# Side-chain replacements in a nanobody designed against a Roseospira ArsR family regulator

The target was an ArsR family transcriptional regulator from Roseospira.

Target sequence: MIDAKDAKEVAAQEQRLLILRALMDTPAREMNDGMARTALDFRGHRLGIDRVRILLSWLRDARCVEIEDLGQYWVARLTPLGAEVVRAQTVLPGVAHPQDVR

Starting nanobody, numbered sequentially along the chain: QVQLQESGGGLVQAGGSLRLSCAASGRTDNTVLNGWFRQAPGKEREFVAAILLFLSLTNYADSVKGRFTISRDNAKNTVYLQMNSLKPEDTAVYYCAAKTIGPSNEQEEYWGQGTQVTVSS

Backbone model:
């Protein structure tokens, strides 16, 4: 039986991938944390901004994004590693595989 | 502040088509989502379609998939709902909506006044 911790981590790994996909699809490969929250909500993941910031911080620590903290909001920018993960050119534990997430 | 004005509603026979327009004015640069909702007499307002502007992603209610298409003309600040293969159960007042996210992550929702669509048998 999958416990609640495992289900939350599976959801987080999908959410991390969805953030990277959203960044890849923007022209400047950047977006603020409110836009990231909106993109997740559009995909059925209703999260508070604090939870979105936890996802973004994880991705920064994994070198998949850079974060500029402007106080009232954050700007996330996709790194080359983050782009490789989205394109399935590398596997990163903690991020869902692109072919497993629509 | 964003103001939304729908147009394009009317009477159409079943199987026909209509194109709704929603012109946005005011401070539109913070808009992240546009959507269409509808409300038939005696029923709750229901979701029809949405477009996430910065990713050009669309969502549709199951009842309209394959028949309705949401799109946006960025130069005109106008969102459209192309409605094909219309059915009597599509009869409703159609409302256009916009969601904005400001610099401090404040979220606001704006609604138009609605346009009547009537589909006759």
């Amino acid at each position: 039986m999958i416990d609640a911790k495992d289900a939350k981590e599976v959801a987080a790994q999908e959410q991390r991938l969805l953030i990277l996909r959203a960044l890849m699809d923007t022209p400047a490969r950047e977006m603020n944390d409110g836009m990231a929250r909106t993109a997740l909500d559009f995909r059925g993941h209703r999260l508070g901004i604090d939870r979105v910031r936890i996802l973004l911080s994880w991705l920064r620590d994994a070198r998949c994004v850079e974060i500029e903290d402007l106080g009232q909001y954050w700007v996330a920018r996709l790194t080359p590693l983050g782009a490789e993960v989205v394109r399935a050119q590398t596997v990163l534990p903690g991020v869902a595989h692109p072919q497993d997430v629509r | 502040q964003v103001q939304l004005q729908e147009s394009g509603g009317g009477l159409v026979q079943a199987g026909g088509s209509l194109r709704l327009s929603c012109a946005a004015s005011g401070r539109t640069d913070n808009t992240v989502l546009n959507g269409w909702f509808r409300q038939a007499p005696g029923k709750e307002r229901e979701f029809v379609a949405a477009i996430l502007l910065f990713l050009s992603l669309t969502n549709y209610a199951d009842s309209v998939k394959g028949r309705f298409t949401i799109s946006r003309d960025n130069a005109k600040n106008t969102v459209y709902l192309q409605m094909n293969s219309l059915k009597p159960e599509d009869t409703a007042v159609y409302y256009c909506a916009a969601k904005t996210i400001g610099p401090s992550n404040e979220q606001e929702e704006y609604w138009g006044q609605g346009t009547q669509v009537t589909v006759s048998s």

All structures and binding effects described here were computed predictions, not laboratory measurements.

## 1. Variant L57Y

L57Y, in CDR2, was predicted to strengthen binding. Leu57 had rested against target Phe42. Tyrosine kept that contact and also reached target Asp25, packing against it and forming a hydrogen bond. This longer, polar-tipped side chain probably outweighed the loss of a hydrogen bond between binder Asn105 and target Asp33. The variant became the working design.

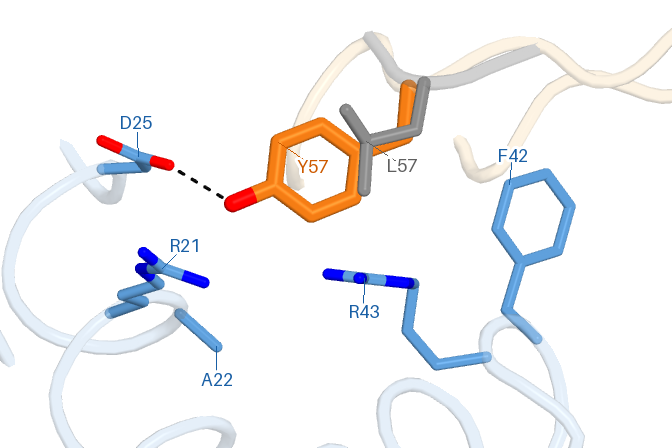
L57Y with target Asp25, Phe42 and Arg43, showing the old side chain in gray, the new one in orange and target residues in blue. Each close-up shows one of several predicted models, with close polar atoms joined by dashes; the text follows the consensus of the predictions, so the two can differ.

## 2. Variant Y57E/S104D

With Y57E in CDR2 and S104D in CDR3, predicted binding was about unchanged. Glu57 stayed against target Phe42 but exchanged the Asp25 contacts for a salt bridge to target Arg43. Asp104 packed against target Gln72, which serine had only grazed, and binder Asn105 regained its bond to target Asp33. Gains and losses may have cancelled, and neither replacement was kept.

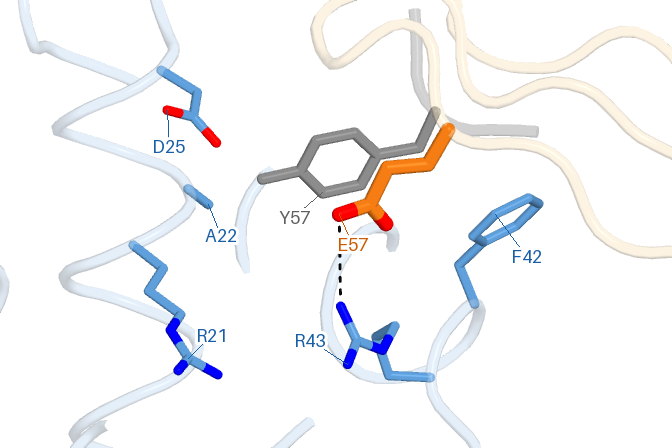
Y57E with target Asp25, Phe42 and Arg43.

## 3. Variant F54Y/L55I

For the CDR2 variant F54Y/L55I, the modelled interface bound far worse. Binder Phe54 had contacted target Met35, while Leu55 lay against target Ala22, Asp25 and Thr26. The variant could not be placed reliably, so its contacts were unknown. The added hydroxyl or isoleucine's branching near the backbone may have fitted this surface poorly. Both replacements were discarded.

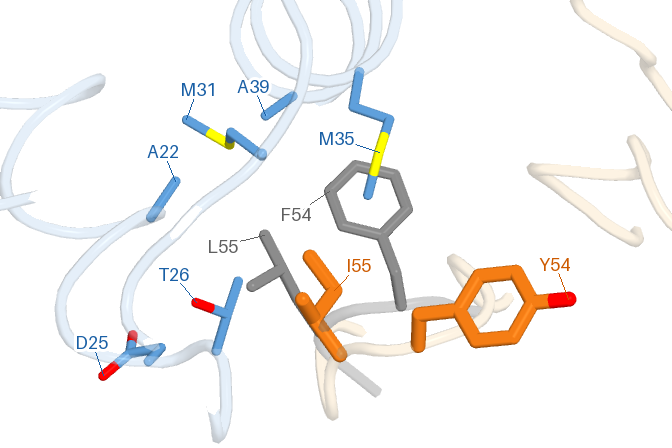
F54Y and L55I superimposed on the earlier pose, with target Ala22, Asp25, Thr26 and Met35.

## 4. Variant L33F/L55F

The computed effect of L33F in CDR1 with L55F in CDR2 was strongly detrimental. Leu33 had met target Phe42, and Leu55 the target patch around Ala22. No dependable complex emerged. Both positions stayed hydrophobic, suggesting a problem of size or shape at one or both, and the leucines were retained.

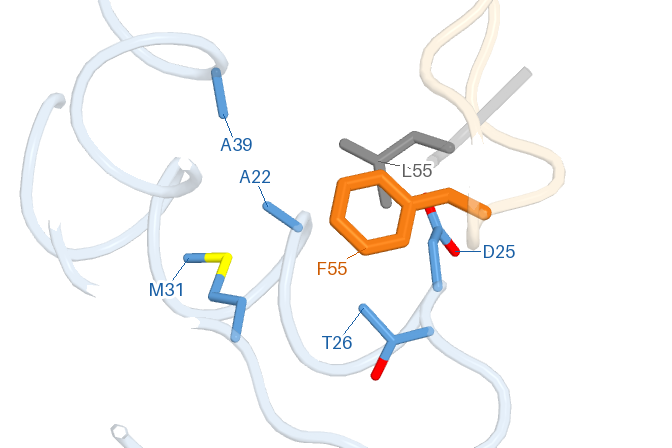
L55F with target Ala22, Asp25 and Thr26.

## 5. Variant L53V/Q107E

The variant combining L53V in CDR2 and Q107E in CDR3 was expected to bind far better. Neither leucine nor valine at position 53 touched the target consistently. Gln107 had brushed target Arg37 and Thr38, whereas Glu107 had no stable partner, so direct contacts did not explain the gain.

The pose shifted, however, bringing binder Val32 against target Met35, binder Leu33 against target Thr38 and binder Leu55 against target Arg21. Binder Tyr57 left target Asp25 and now lay among target Leu18, Phe42, Arg43 and Arg102. The replacements may have altered how the loops settled, although neither could be credited alone. Both joined L57Y in the working design.

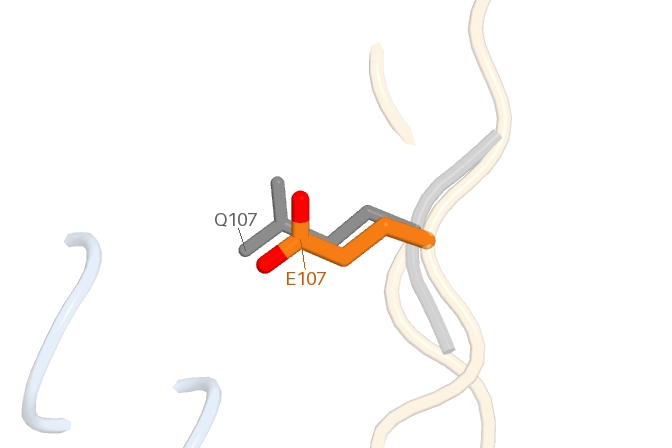
Q107E, with the earlier binder superimposed on the new pose and no target residue near enough to draw.

## 6. Variant L33Y/Y57F

L33Y in CDR1 together with Y57F in CDR2 greatly weakened predicted binding. Leu33 had packed against target Thr38 and Phe42, and Tyr57 had hydrogen-bonded to the backbone of target Arg102. The variant's placement was uncertain. Crowding at position 33 or removal of the hydroxyl at 57 could have been responsible, and neither replacement was adopted.

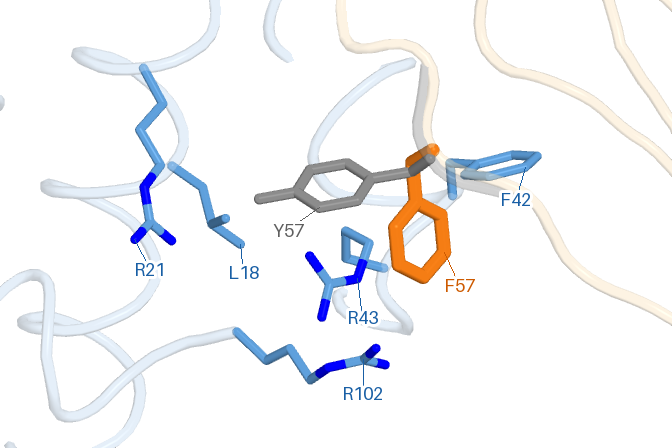
Y57F superimposed on the earlier pose, with target Leu18, Phe42, Arg43 and Arg102.

## 7. Variant A50F/T58V

When A50F and T58V were introduced into CDR2, the prediction was severe impairment. Ala50 had sat against target Phe42, which Thr58 only skimmed. No reliable pose was found. A phenyl ring may not have fitted where a methyl group already reached the target, though loss of the threonine hydroxyl could also have mattered. The pair was dropped.

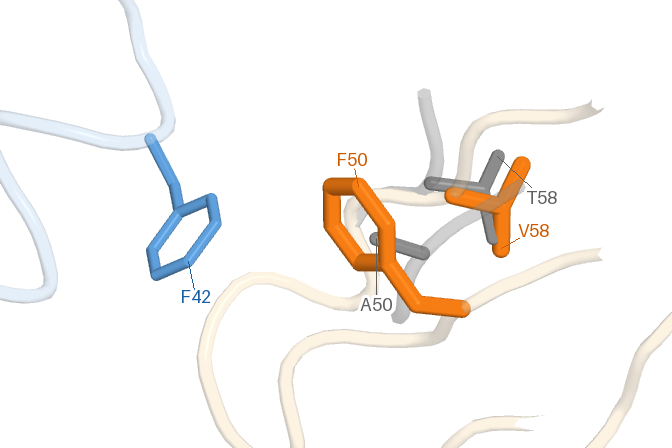
A50F and T58V with target Phe42.

## 8. Variant L55R/P103L

With L55R in CDR2 and P103L in CDR3, the interface was predicted to bind far worse. Leu55 had covered target Arg21, Ala22 and Asp25. Arg55 formed a salt bridge with Asp25 but lost Ala22 and placed its positive charge near Arg21. Leu103 lacked the backbone hydrogen bond that proline had made to target Asn32. Repulsion, a looser CDR3 or both plausibly outweighed the salt bridge, and the working design was kept.

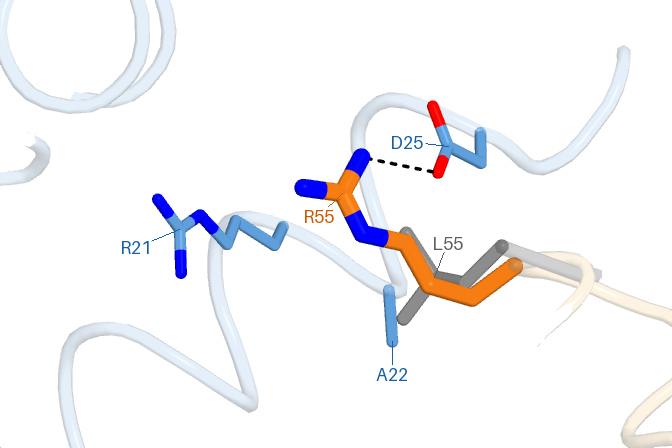
L55R with target Arg21, Ala22 and Asp25.

## 9. Variant Y57W/P103G

Y57W in CDR2 with P103G in CDR3 was computed to be detrimental. Trp57 kept target Phe42 and Arg43, reached Arg21 and Ala22, and hydrogen-bonded to Asp25, but gave up Leu18 and Arg102. The more flexible Gly103 lost the backbone bond to target Asn32. The packing gained by binder Val32, Leu33 and Leu55 in variant 5 also disappeared, suggesting a poorer overall fit. Neither replacement was retained.

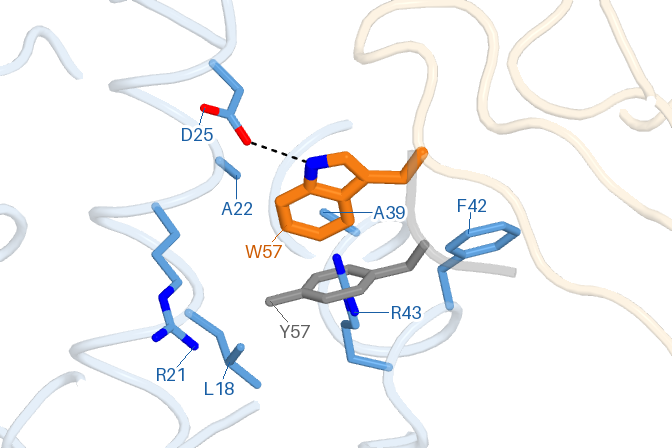
Y57W with target Leu18, Arg21, Asp25, Phe42 and Arg43.

## 10. Variant L52R/N105T

The variant carrying L52R in CDR2 and N105T in CDR3 was expected to bind far worse. Leu52 had contacted target Ala39 and Phe42, while Asn105 hydrogen-bonded to target Asp33 and the Gly34 backbone. The nanobody now adopted a different pose, with Arg52 forming salt bridges to target Glu30 and Glu68, and Thr105 meeting target Thr79 and Pro80. A charge on the hydrophobic patch or loss of the amide may have disfavored the original site. The variant was set aside.

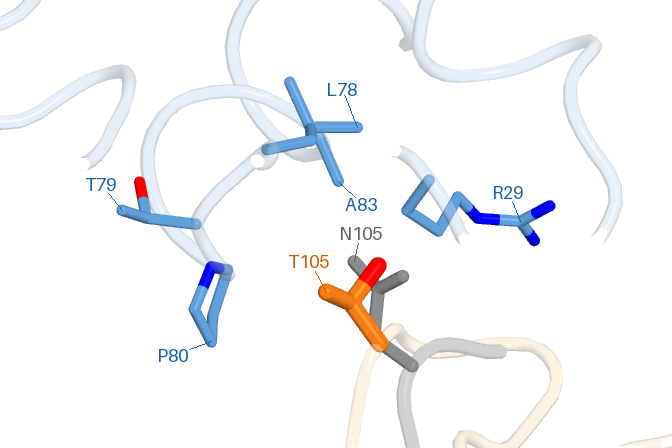
N105T, with the earlier binder superimposed on the new pose, beside target Leu78, Thr79 and Pro80.

## 11. Variant F54W

F54W alone, in CDR2, sharply weakened predicted binding. Phe54 had lain against target Ala22 and Ala39, and the tryptophan variant gave no trustworthy pose. These small helical residues probably left room for a phenyl ring but not for the larger indole. Phenylalanine was retained.

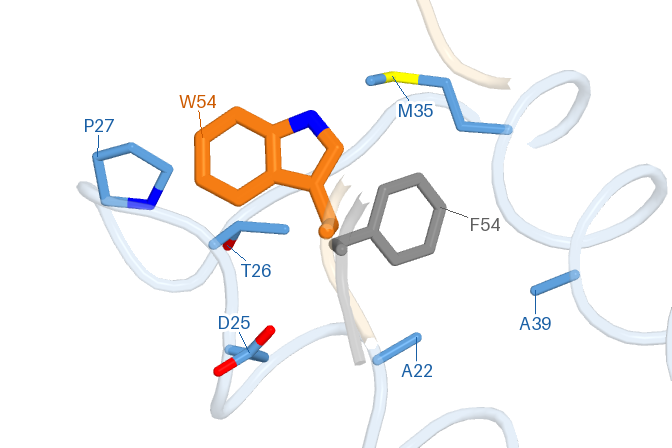
F54W superimposed on the earlier pose, with target Ala22, Met35 and Ala39.

## 12. Variant Y57L

When Y57L restored the original CDR2 residue, the predicted impairment was large. Leucine kept only target Phe42, losing Leu18, Arg43 and Arg102. Binder Val32 and Leu55 also lost contacts, and a new salt bridge from binder Glu107 to target Arg37 evidently did not compensate. This isolated reversal supported the value of tyrosine's reach in the shifted pose too, and Tyr57 stayed.

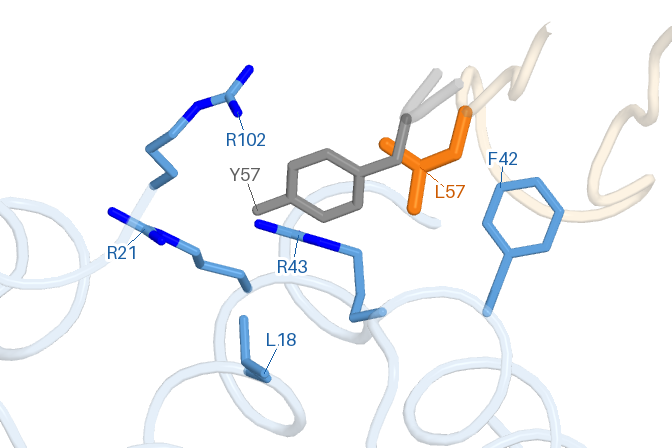
Y57L with target Leu18, Phe42, Arg43 and Arg102.

## 13. Variant L33F/G102M

For L33F in CDR1 with G102M in CDR3, the modelled interface bound far worse. Leu33 had contacted target Thr38 and Phe42, and binder Gly102 had made a backbone hydrogen bond to target Asn32. New contacts could not be assigned with confidence. The ring may have crowded the target helix, or methionine may have disfavored a loop shape that glycine allowed. Both were discarded.

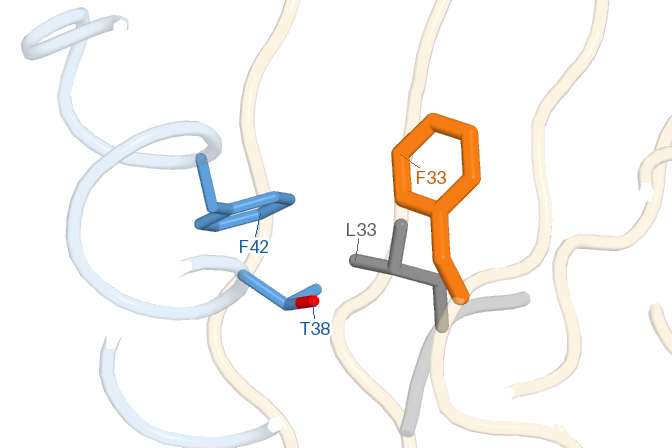
L33F with target Thr38 and Phe42.

## 14. Variant K99G

The computed effect of K99G, in CDR3, was detrimental. Lys99 had only grazed target Thr38, and glycine made no consistent contact. So small a difference did not explain the result, although glycine might have loosened the base of the loop. Lysine was kept.

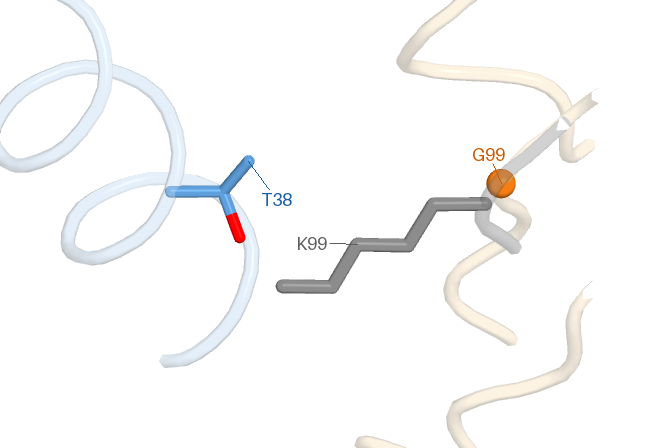
K99G with target Thr38.

## 15. Variant L52Y/N59L

The CDR2 variant L52Y/N59L was expected to bind far worse. Both original residues had packed against target Phe42, with Leu52 also meeting target Ala39 and Asn59 hydrogen-bonding to the Phe42 backbone. No convincing pose remained. Leucine's side chain could not supply that bond, and tyrosine may have been too bulky at position 52. Neither was carried forward.

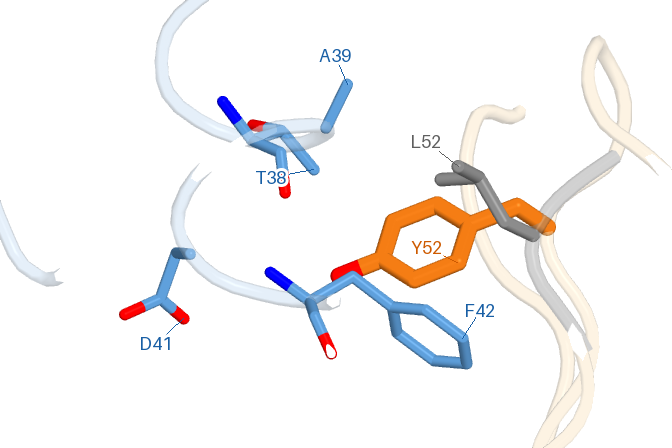
L52Y superimposed on the earlier pose, with target Thr38, Ala39 and Phe42.

## 16. Variant L55I/Y57R

L55I and Y57R, both in CDR2, greatly weakened predicted binding. Ile55 kept target Ala22 and Asp25 but met Thr26 instead of Arg21. Arg57 preserved only the Phe42 contact of tyrosine and approached target Arg43, probably incurring repulsion. Binder Val32, Leu33 and Ala50 lost packing, which gains such as a salt bridge from binder Lys99 to target Asp41 apparently did not offset. The pair was rejected.

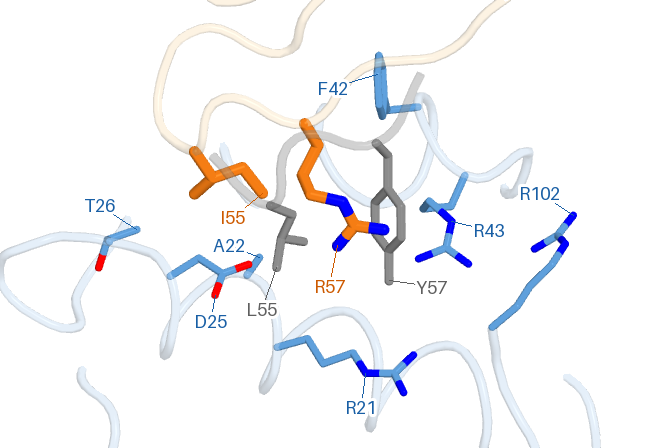
L55I and Y57R with target Arg21, Asp25, Thr26, Phe42 and Arg43.

## Final design and target preferences

The best design carried L53V, Y57 from the L57Y replacement, and Q107E. Its interface was modelled with confidence, and it was predicted to bind far better than the starting nanobody.

Final sequence: QVQLQESGGGLVQAGGSLRLSCAASGRTDNTVLNGWFRQAPGKEREFVAAILVFLSYTNYADSVKGRFTISRDNAKNTVYLQMNSLKPEDTAVYYCAAKTIGPSNEEEEYWGQGTQVTVSS

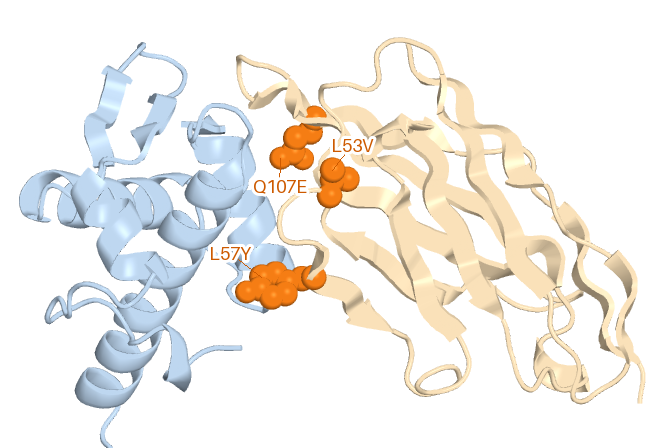
The final complex, with the target in pale blue, the binder in pale orange and side chains differing from the start as orange spheres.

The predictions favored close packing around target Phe42 by binder Leu33, Ala50, Leu52, Tyr57 and Asn59, with Phe54 and Leu55 covering the helical surface around target Ala22. Tyrosine suited position 57, probably by combining aromatic packing with a hydrogen bond, although glutamate paired with S104D had done about as well before the pose shifted. In CDR3, the favored design used the Gly102 and Pro103 backbone and the Asn105 amide to hydrogen-bond to target Asn32 through Gly34, with Ile101 packing alongside. Lys99 and the Val53/Glu107 pair were also favored despite having little direct contact.

The predictions disfavored tryptophan at binder position 54, leucine at 57 and glycine at 99. Evidence from paired replacements, which was less conclusive, also argued against aromatic rings at 33, 50, 52 or 55, arginine at 52 or near target Arg21 and Arg43, and replacing the hydrogen-bonding residues at binder positions 59, 102, 103 and 105. No variant that gained a salt bridge improved predicted binding, so the models favored preserving snug packing and hydrogen bonds over adding charge pairs.